Student: What is the target, and where is the site on it?

Tutor: It is a (2Fe-2S)-binding protein from Terriglobia, or possibly one domain of that protein. The site takes in strands near its N-terminus, along with neighboring helical turns and loops. All the structures and outcomes we discuss are computed predictions, with no experiment behind them.

Student: Here is the target sequence: MPLVKVGSRSELPPGAMAGVTAGGSTLVLCHANGEVHALEGVCPHREGPLAHGALHGNWIVCPWHAWEFDCVTGANDYNPEIRLKKYAVTIQDDDIFVDLS

And here is the starting binder, a nanobody: QVQLQESGGGLVQAGSSLRLACAATGSIFGIVETGWYRQAPGKQRGMVAIIKSDGSTDYADSVKGRFTISRDNAKNTVYLQMNSLKPEDTATYYCHALKVLREPDYIAELSYWGQGTQVTVSS

Computed backbone of the complex, before any changes:
């Protein structure tokens, strides 16, 4: 099954982020505007750990050099050609699942 | 769930000292790193100091030699001793804790933030 449990909704309140390593992938989860999003968790600039940064609205701010990514689209704020991979999220009860394919 | 409560901020003159405290409550087992971040108006939040569960520490270059992070495990409290404060240190200081959950299928790093405490350093 391509769906992998990656967390619990109760541990990811609105405005929160979490880093997840699952199936060899590094992800960041963010809870913004009532939705949970899953994206590539490593900043493409210098490989900063995005989950250790801040979430301002939809914007993930990398803790190392402050690059910003929209957690809804994955797009960088300065150059939208730079984009984090997004993963499909399924929530069942309290469990958060991600399609890692 | 982890709650972080900061205290110890204030308005001081340059050259003064302050000691910030961050008390952790709730499901605190599994916290592997606690630290202080700061954000001035119009700037991005940046790391100031971290202490890991093994006692190792790291500091931003701008505070090395002036700030010291420490932990009191009995009180689940992490301190930031800030000496020789400069106007440039003026910011809201946020406590951050990183908790690791190890599950059969994944490893999660959960970030928790305090509400922040203001430090203002006047010349």
């Amino acid at each position: 099954m391509p769906l992998v449990k990656v967390g619990s909704r109760s541990e990811l309140p609105p405005g929160a982020m979490a880093g997840v390593t699952a199936g060899g992938s590094t992800l960041v989860l963010c809870h913004a505007n009532g939705e949970v999003h899953a994206l590539e968790g490593v900043c493409p600039h210098r490989e900063g750990p995005l989950a250790h940064g801040a979430l301002h609205g939809n914007w993930i701010v990398c803790p190392w050099h402050a690059w910003e990514f929209d957690c809804v689209t994955g797009a960088n704020d300065y150059n939208p050609e730079i984009r984090l991979k997004k993963y499909a999220v399924t929530i069942q009860d309290d469990d958060i699942f991600v399609d890692l394919s | 769930q982890v709650q972080l409560q900061e205290s110890g901020g204030g308005l001081v003159q340059a050259g003064s000292s302050l000691r910030l405290a961050c008390a952790a409550t709730g499901s605190i087992f599994g916290i592997v790193e606690t630290g202080w971040y700061r954000q001035a108006p119009g700037k991005q939040r940046g790391m100031v100091a971290i202490i890991k569960s093994d006692g190792s520490t790291d500091y931003a270059d701008s505070v090395k030699g002036r700030f010291t992070i420490s932990r009191d495990n009995a009180k689940n409290t992490v301190y930031l001793q800030m000496n020789s404060l400069k106007p440039e240190d003026t910011a809201t200081y946020y406590c951050h804790a990183l908790k690791v959950l190890r599950e059969p299928d994944y490893i999660a790093e959960l970030s928790y933030w305090g509400q922040g405490t203001q430090v203002t350093v006047s010349s």

Numbering runs sequentially along each chain, without an antibody scheme. What does the binder substitution Leu110Lys do?

Tutor: That candidate ranks lower than the starting design, which remains the current lead. It puts a positive charge in place of a hydrophobic side chain in CDR3, the third binding loop. Neither design has a reliable position on the target, so contacts cannot explain the drop.

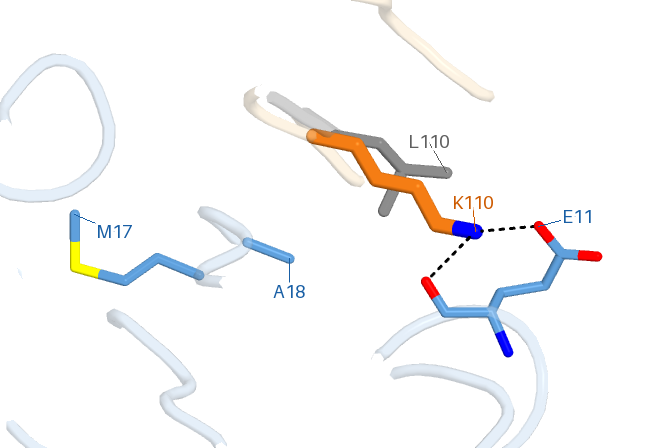
Leu110Lys is shown with target Glu11, Met17 and Ala18, with the old side chain in gray, the new one in orange and the target residues in blue. Only one of the repeated predictions is pictured each time, with dashes for its possible hydrogen bonds; the discussion ignores those that don't recur across predictions.

Student: What about Leu110Gly?

Tutor: It is expected to hurt, so leucine stays. Glycine removes the side chain and loosens the backbone, but with both placements uncertain, the cause is unclear.

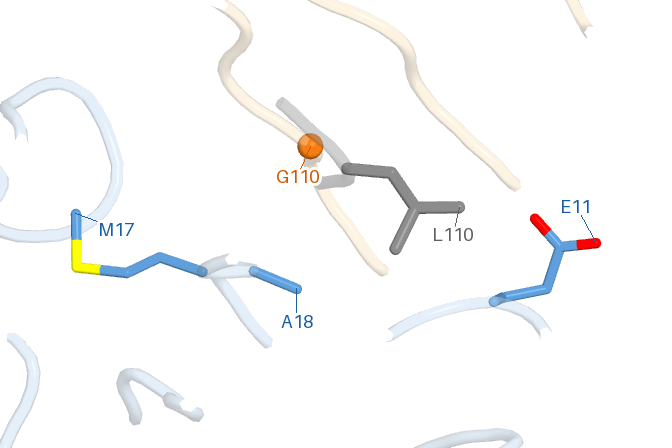
Leu110Gly is shown with target Glu11, Met17 and Ala18.

Student: How does Tyr106Trp fare, in the same loop?

Tutor: It is computed to be unfavorable and is dropped. Tryptophan offers a larger aromatic surface, but the binder still has no dependable pose from which to read a reason.

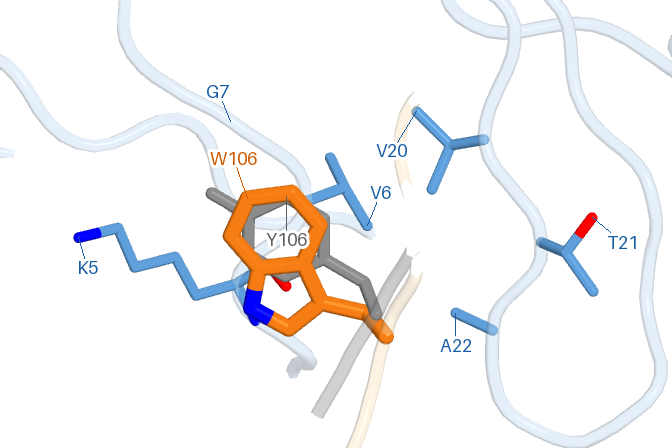
Tyr106Trp appears beside target Lys5 to Gly7 and Val20 to Ala22.

Student: And Leu110Tyr?

Tutor: It ranks far higher and becomes the current lead. The binder now takes a defined position, with Tyr110 resting against target Glu11, Leu12 and Ala18 and hydrogen bonding to the backbone of target Ser8. Tyrosine plausibly suits this spot because its ring covers nonpolar surface while its hydroxyl reaches a polar backbone group.

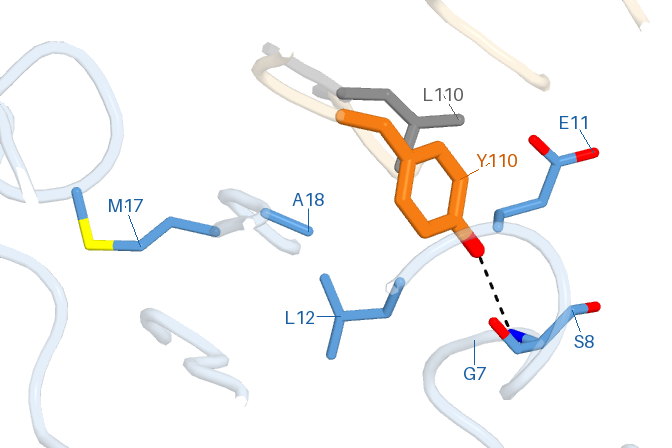
Leu110Tyr is drawn among target Ser8, Glu11, Leu12 and Ala18.

Student: What happens with Tyr110Phe?

Tutor: That is predicted to be severely damaging, and tyrosine stays. Phenylalanine keeps the ring and lacks only the hydroxyl, yet the binder can no longer be placed reliably. This suggests that the hydrogen bond to target Ser8 is central to tyrosine's contribution.

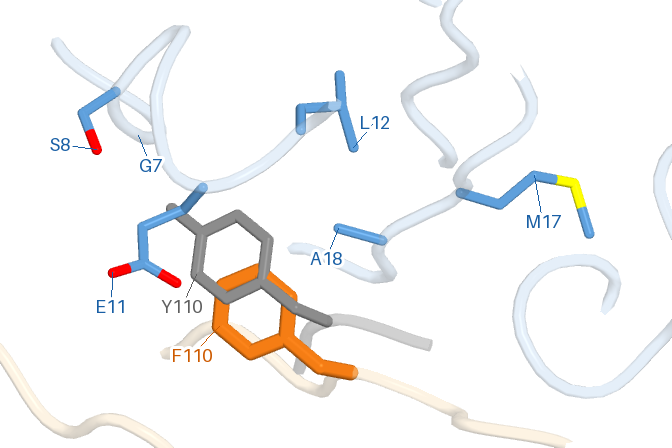
Tyr110Phe is drawn among target Ser8, Glu11, Leu12 and Ala18.

Student: What does Ser111Arg do, one position along?

Tutor: It ranks about level with the current lead and is not adopted. Binder Ser111 makes a backbone-to-backbone hydrogen bond with target Met17. Arginine preserves it, and also lies against target His52 and hydrogen bonds to it. The cost of holding such a long, flexible side chain still may cancel what those contacts add.

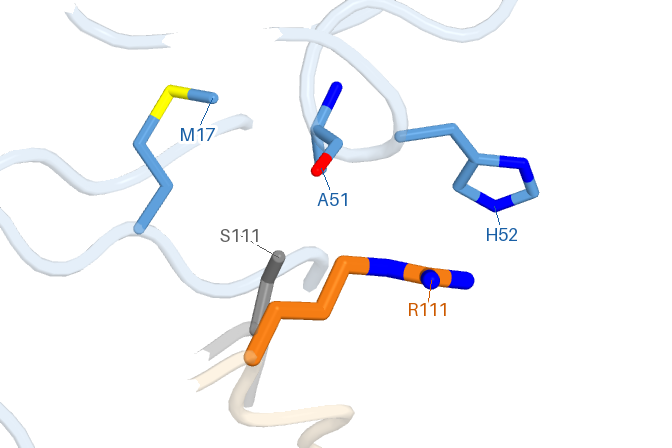
Ser111Arg is shown with target Met17, Ala51 and His52.

Student: How about Tyr106His?

Tutor: This candidate ranks lower and is set aside. In the current lead, Tyr106 lies across target Lys5, Val6, Gly7, Val20 and Ala22. Histidine keeps most of that and adds a hydrogen bond to the backbone of Lys5, but loses touch with Gly7. The patch is largely nonpolar, so a smaller, more polar ring probably covers it less well.

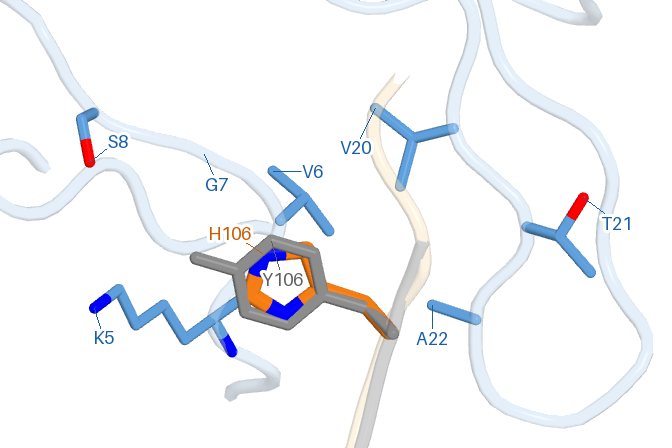
Tyr106His appears beside target Lys5, Val6, Gly7, Val20 and Ala22.

Student: And Tyr106Asp?

Tutor: It is expected to hurt badly, so Tyr106 remains. The binder loses its well-defined placement. A likely reason is that aspartate is too short to span the surface that the ring covers, and its charge is costly to bury against the target's valines.

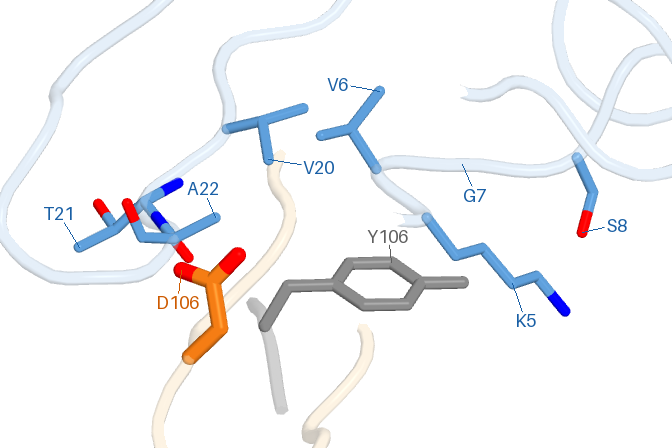
Tyr106Asp is laid onto the earlier design's pose, beside target Lys5, Val6, Gly7, Val20 and Ala22.

Student: What is the prediction for Tyr110Met?

Tutor: It is computed to be strongly unfavorable and is rejected. No trustworthy pose remains. Methionine is hydrophobic and adaptable, but it has neither a flat ring to set against target Glu11, Leu12 and Ala18 nor a hydroxyl for Ser8. Nonpolar bulk alone seems insufficient here.

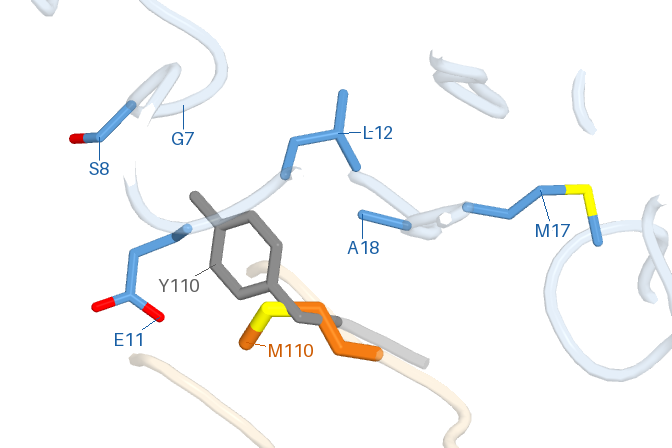
Tyr110Met is drawn among target Ser8, Glu11, Leu12 and Ala18.

Student: How does Ser111Asn compare?

Tutor: It is predicted to be advantageous and becomes the current lead. Asparagine retains serine's backbone pairing with target Met17 and adds a hydrogen bond to the backbone of target Ala51. Elsewhere, binder framework residue Gln44 gains a hydrogen bond to the backbone of target Cys62. The amide may work because it reaches farther than serine while staying compact, though the distant contact could contribute too.

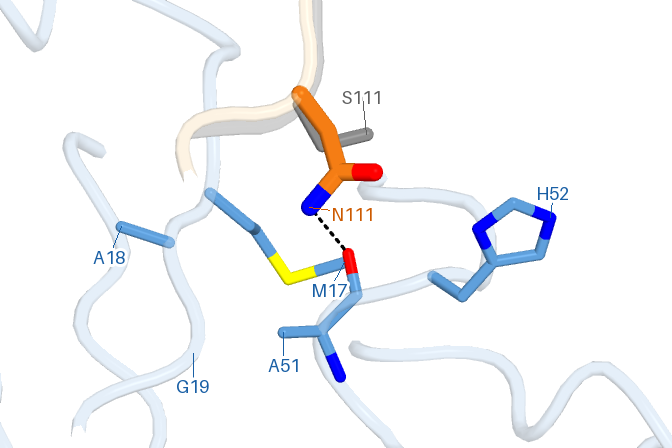
Ser111Asn is shown with target Met17, Ala18, Gly19, Ala51 and His52.

Student: What about Glu109Thr, also in CDR3?

Tutor: It ranks lower, so glutamate stays. Both residues pair through their backbone with target Gly19, so the local contacts do not explain the difference. Farther away, binder Tyr110 gains packing against target Leu12 relative to the current lead, while binder Gln44 loses its bond to target Cys62. That may reflect a subtle shift in how the binder sits.

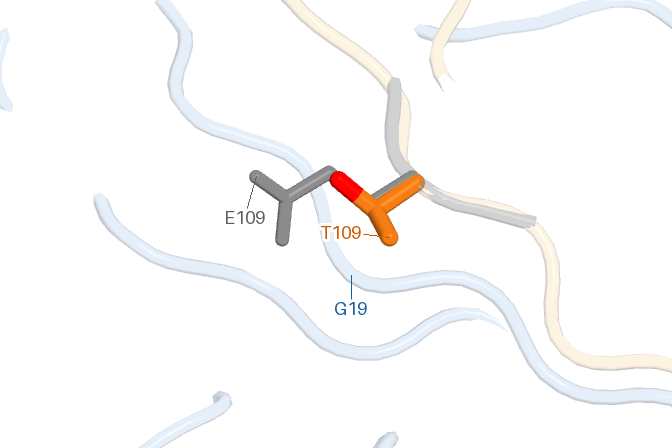
Glu109Thr appears beside target Gly19.

Student: And Asn111Lys?

Tutor: That is predicted to be very damaging, and asparagine is kept. Lysine hydrogen bonds to the backbones of target Ala51 and His52, but the pairing with target Met17 disappears. Binder Gln1 also loses contact with target Pro13, and binder Gln44 with target Cys62 and Ala66. Since arginine is tolerated in place of serine here, length and positive charge alone are unlikely explanations. The lost backbone pairing, which serine, arginine and asparagine all preserve, is a better suspect.

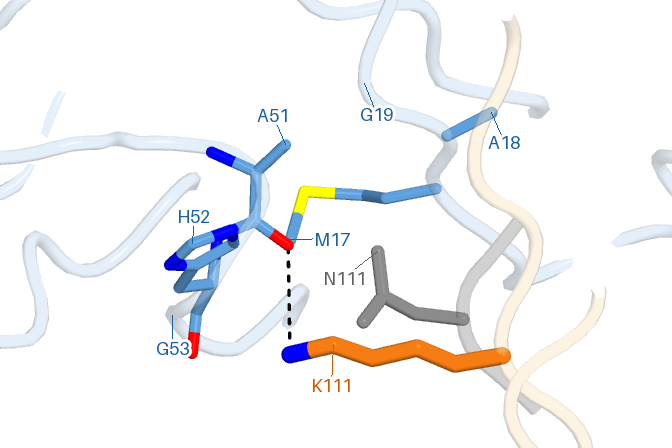
Asn111Lys is shown with target Met17 to Gly19 and Ala51 to Gly53.

Student: What does Tyr106Asn do?

Tutor: It ranks far lower and is discarded. The binder adopts a different pose, in which Asn106 makes no lasting contact with the target. Together with histidine and aspartate, this suggests that tyrosine's broad ring helps hold the loop over target Val6, Gly7 and Ala22, and that small polar groups cannot take its place.

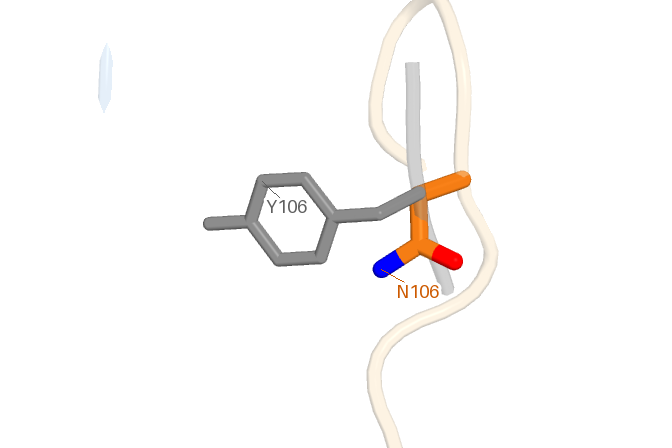
Tyr106Asn is shown with the old binder laid onto the new pose and no target residue close enough to draw.

Student: How does Ala108Val fare, in that same stretch of CDR3?

Tutor: It is expected to help, and this candidate becomes the current lead. Alanine only grazes target Val6, Gly19 and Val20, whereas valine settles against Val20, probably filling nonpolar space that a methyl group leaves open. Other contacts adjust as well. Binder Ser27 gains a hydrogen bond to target Glu11, while binder Leu101 loses its packing against Glu11 and binder Tyr106 its packing against Val20. In effect, Val108 takes over the Val20 contact.

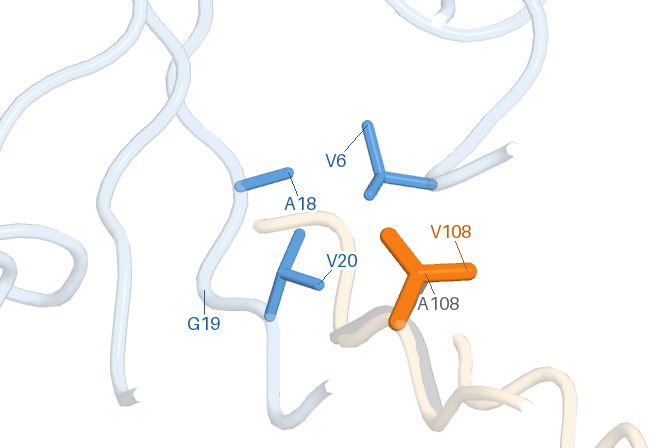
Ala108Val is drawn with target Val6, Ala18, Gly19 and Val20.

Student: What about Ile28Thr, over in CDR1?

Tutor: It is predicted to be tolerated, with no real gain, and is not carried forward. Neither the hydrophobic isoleucine nor the more polar threonine touches the target consistently. The neighboring binder Ser27 loses its hydrogen bond to target Glu11, which suggests that this bond matters little.

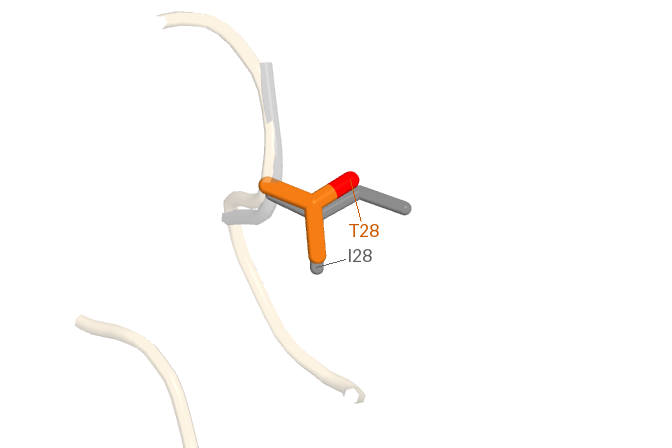
Ile28Thr is shown with no target residue close enough to draw.

Student: And Asp105Met, in CDR3?

Tutor: It is computed to be roughly neutral, so the current lead stands. Aspartate and methionine both just brush target Thr21, Ala22 and Gly23. Trading a charge for a hydrophobic chain presumably means little when the residue is so lightly engaged.

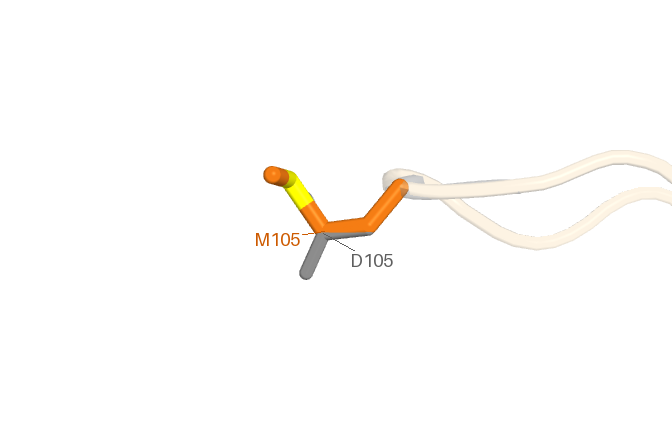
Asp105Met is shown with no target residue near enough to include.

Student: What happens with Asp105Tyr?

Tutor: It ranks about the same, and aspartate stays. Tyrosine makes the same glancing contact with target Thr21, Ala22 and Gly23. An aromatic ring apparently adds little unless the loop presents it to a surface it can cover.

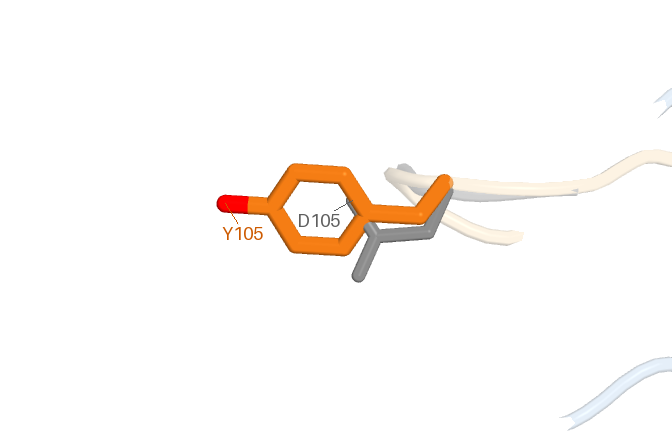
Asp105Tyr is shown with no target residue within drawing range.

Student: How about Tyr110Arg?

Tutor: It is expected to hurt greatly, and Tyr110 is retained. The binder's placement becomes uncertain again. Arginine can donate hydrogen bonds, but its flexible, charged chain seems unable to reproduce a rigid ring lying against target Leu12 and Ala18 with a hydroxyl aimed at Ser8.

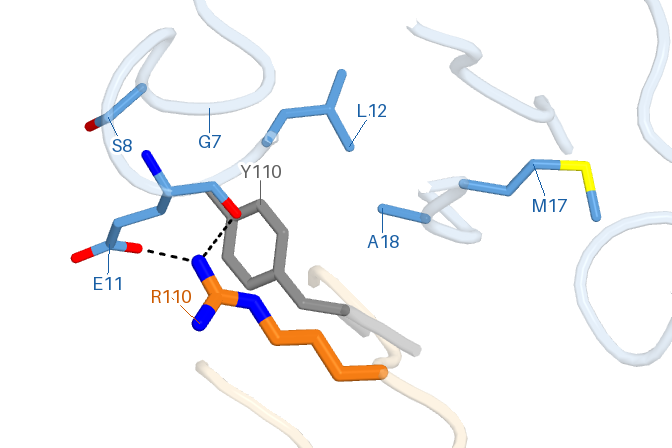
Tyr110Arg is drawn among target Ser8, Glu11, Leu12 and Ala18.

Student: What does Val108Ile do?

Tutor: It is predicted to be tolerated, ranking about level, so valine stays. Isoleucine keeps the contact with target Val20 and extends to target Ala18. Valine may already supply most of the useful nonpolar packing at this position.

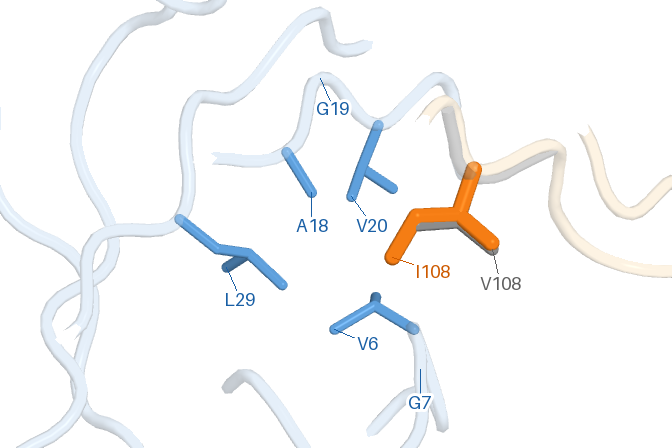
Val108Ile is drawn with target Val6, Gly7, Ala18, Gly19, Val20 and Leu29.

Student: Which design is best overall?

Tutor: The one carrying Ala108Val+Leu110Tyr+Ser111Asn. It ranks far higher than the starting design and has a confidently predicted interface.

Its sequence is: QVQLQESGGGLVQAGSSLRLACAATGSIFGIVETGWYRQAPGKQRGMVAIIKSDGSTDYADSVKGRFTISRDNAKNTVYLQMNSLKPEDTATYYCHALKVLREPDYIVEYNYWGQGTQVTVSS

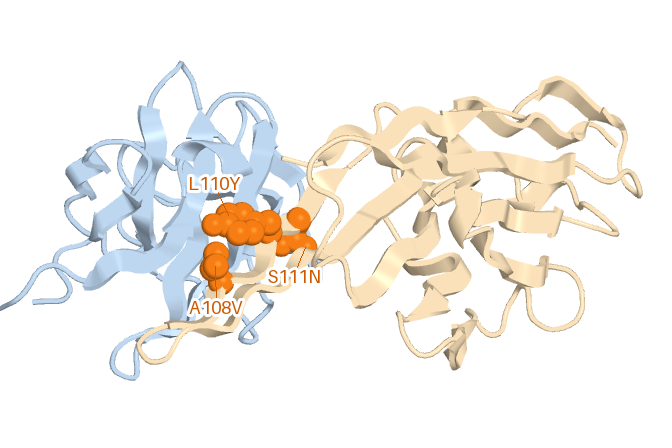
The whole final complex is shown with the target in pale blue, the binder in pale orange and the side chains that differ from the start as orange spheres.

Student: So what does this target want from a binder?

Tutor: The predictions favor a CDR3 that runs alongside a target strand, with the backbones of binder Ile107, Glu109 and Asn111 hydrogen bonded to those of target Thr21, Gly19 and Met17. Around that core, target Glu11 forms a salt bridge with binder Lys99 and hydrogen bonds with binder Gln1, Ser27 and Tyr112. Binder Gln44 bonds to the backbone of target Pro63 and Trp64. Those surrounding binder positions are never varied, so their side-chain preferences remain open.

The clearest predicted preference is for tyrosine at binder position 110, where both ring and hydroxyl appear to count. Position 106 also favors tyrosine, spread over a mostly nonpolar patch. Position 108 favors a branched hydrophobic residue, valine or isoleucine, against target Val20. Position 111 does best with asparagine, which reaches target Ala51 and, in the final design, His52 while preserving the backbone pairing. Positions 28 and 105 accept the substitutions tried but gain nothing from them.

The predictions argue against replacing Tyr110, even with phenylalanine, and against small polar or charged residues at 106, threonine at 109 and lysine at 111. They also suggest that a new hydrogen bond is a poor trade when it costs aromatic packing or the backbone pairing along the target strand.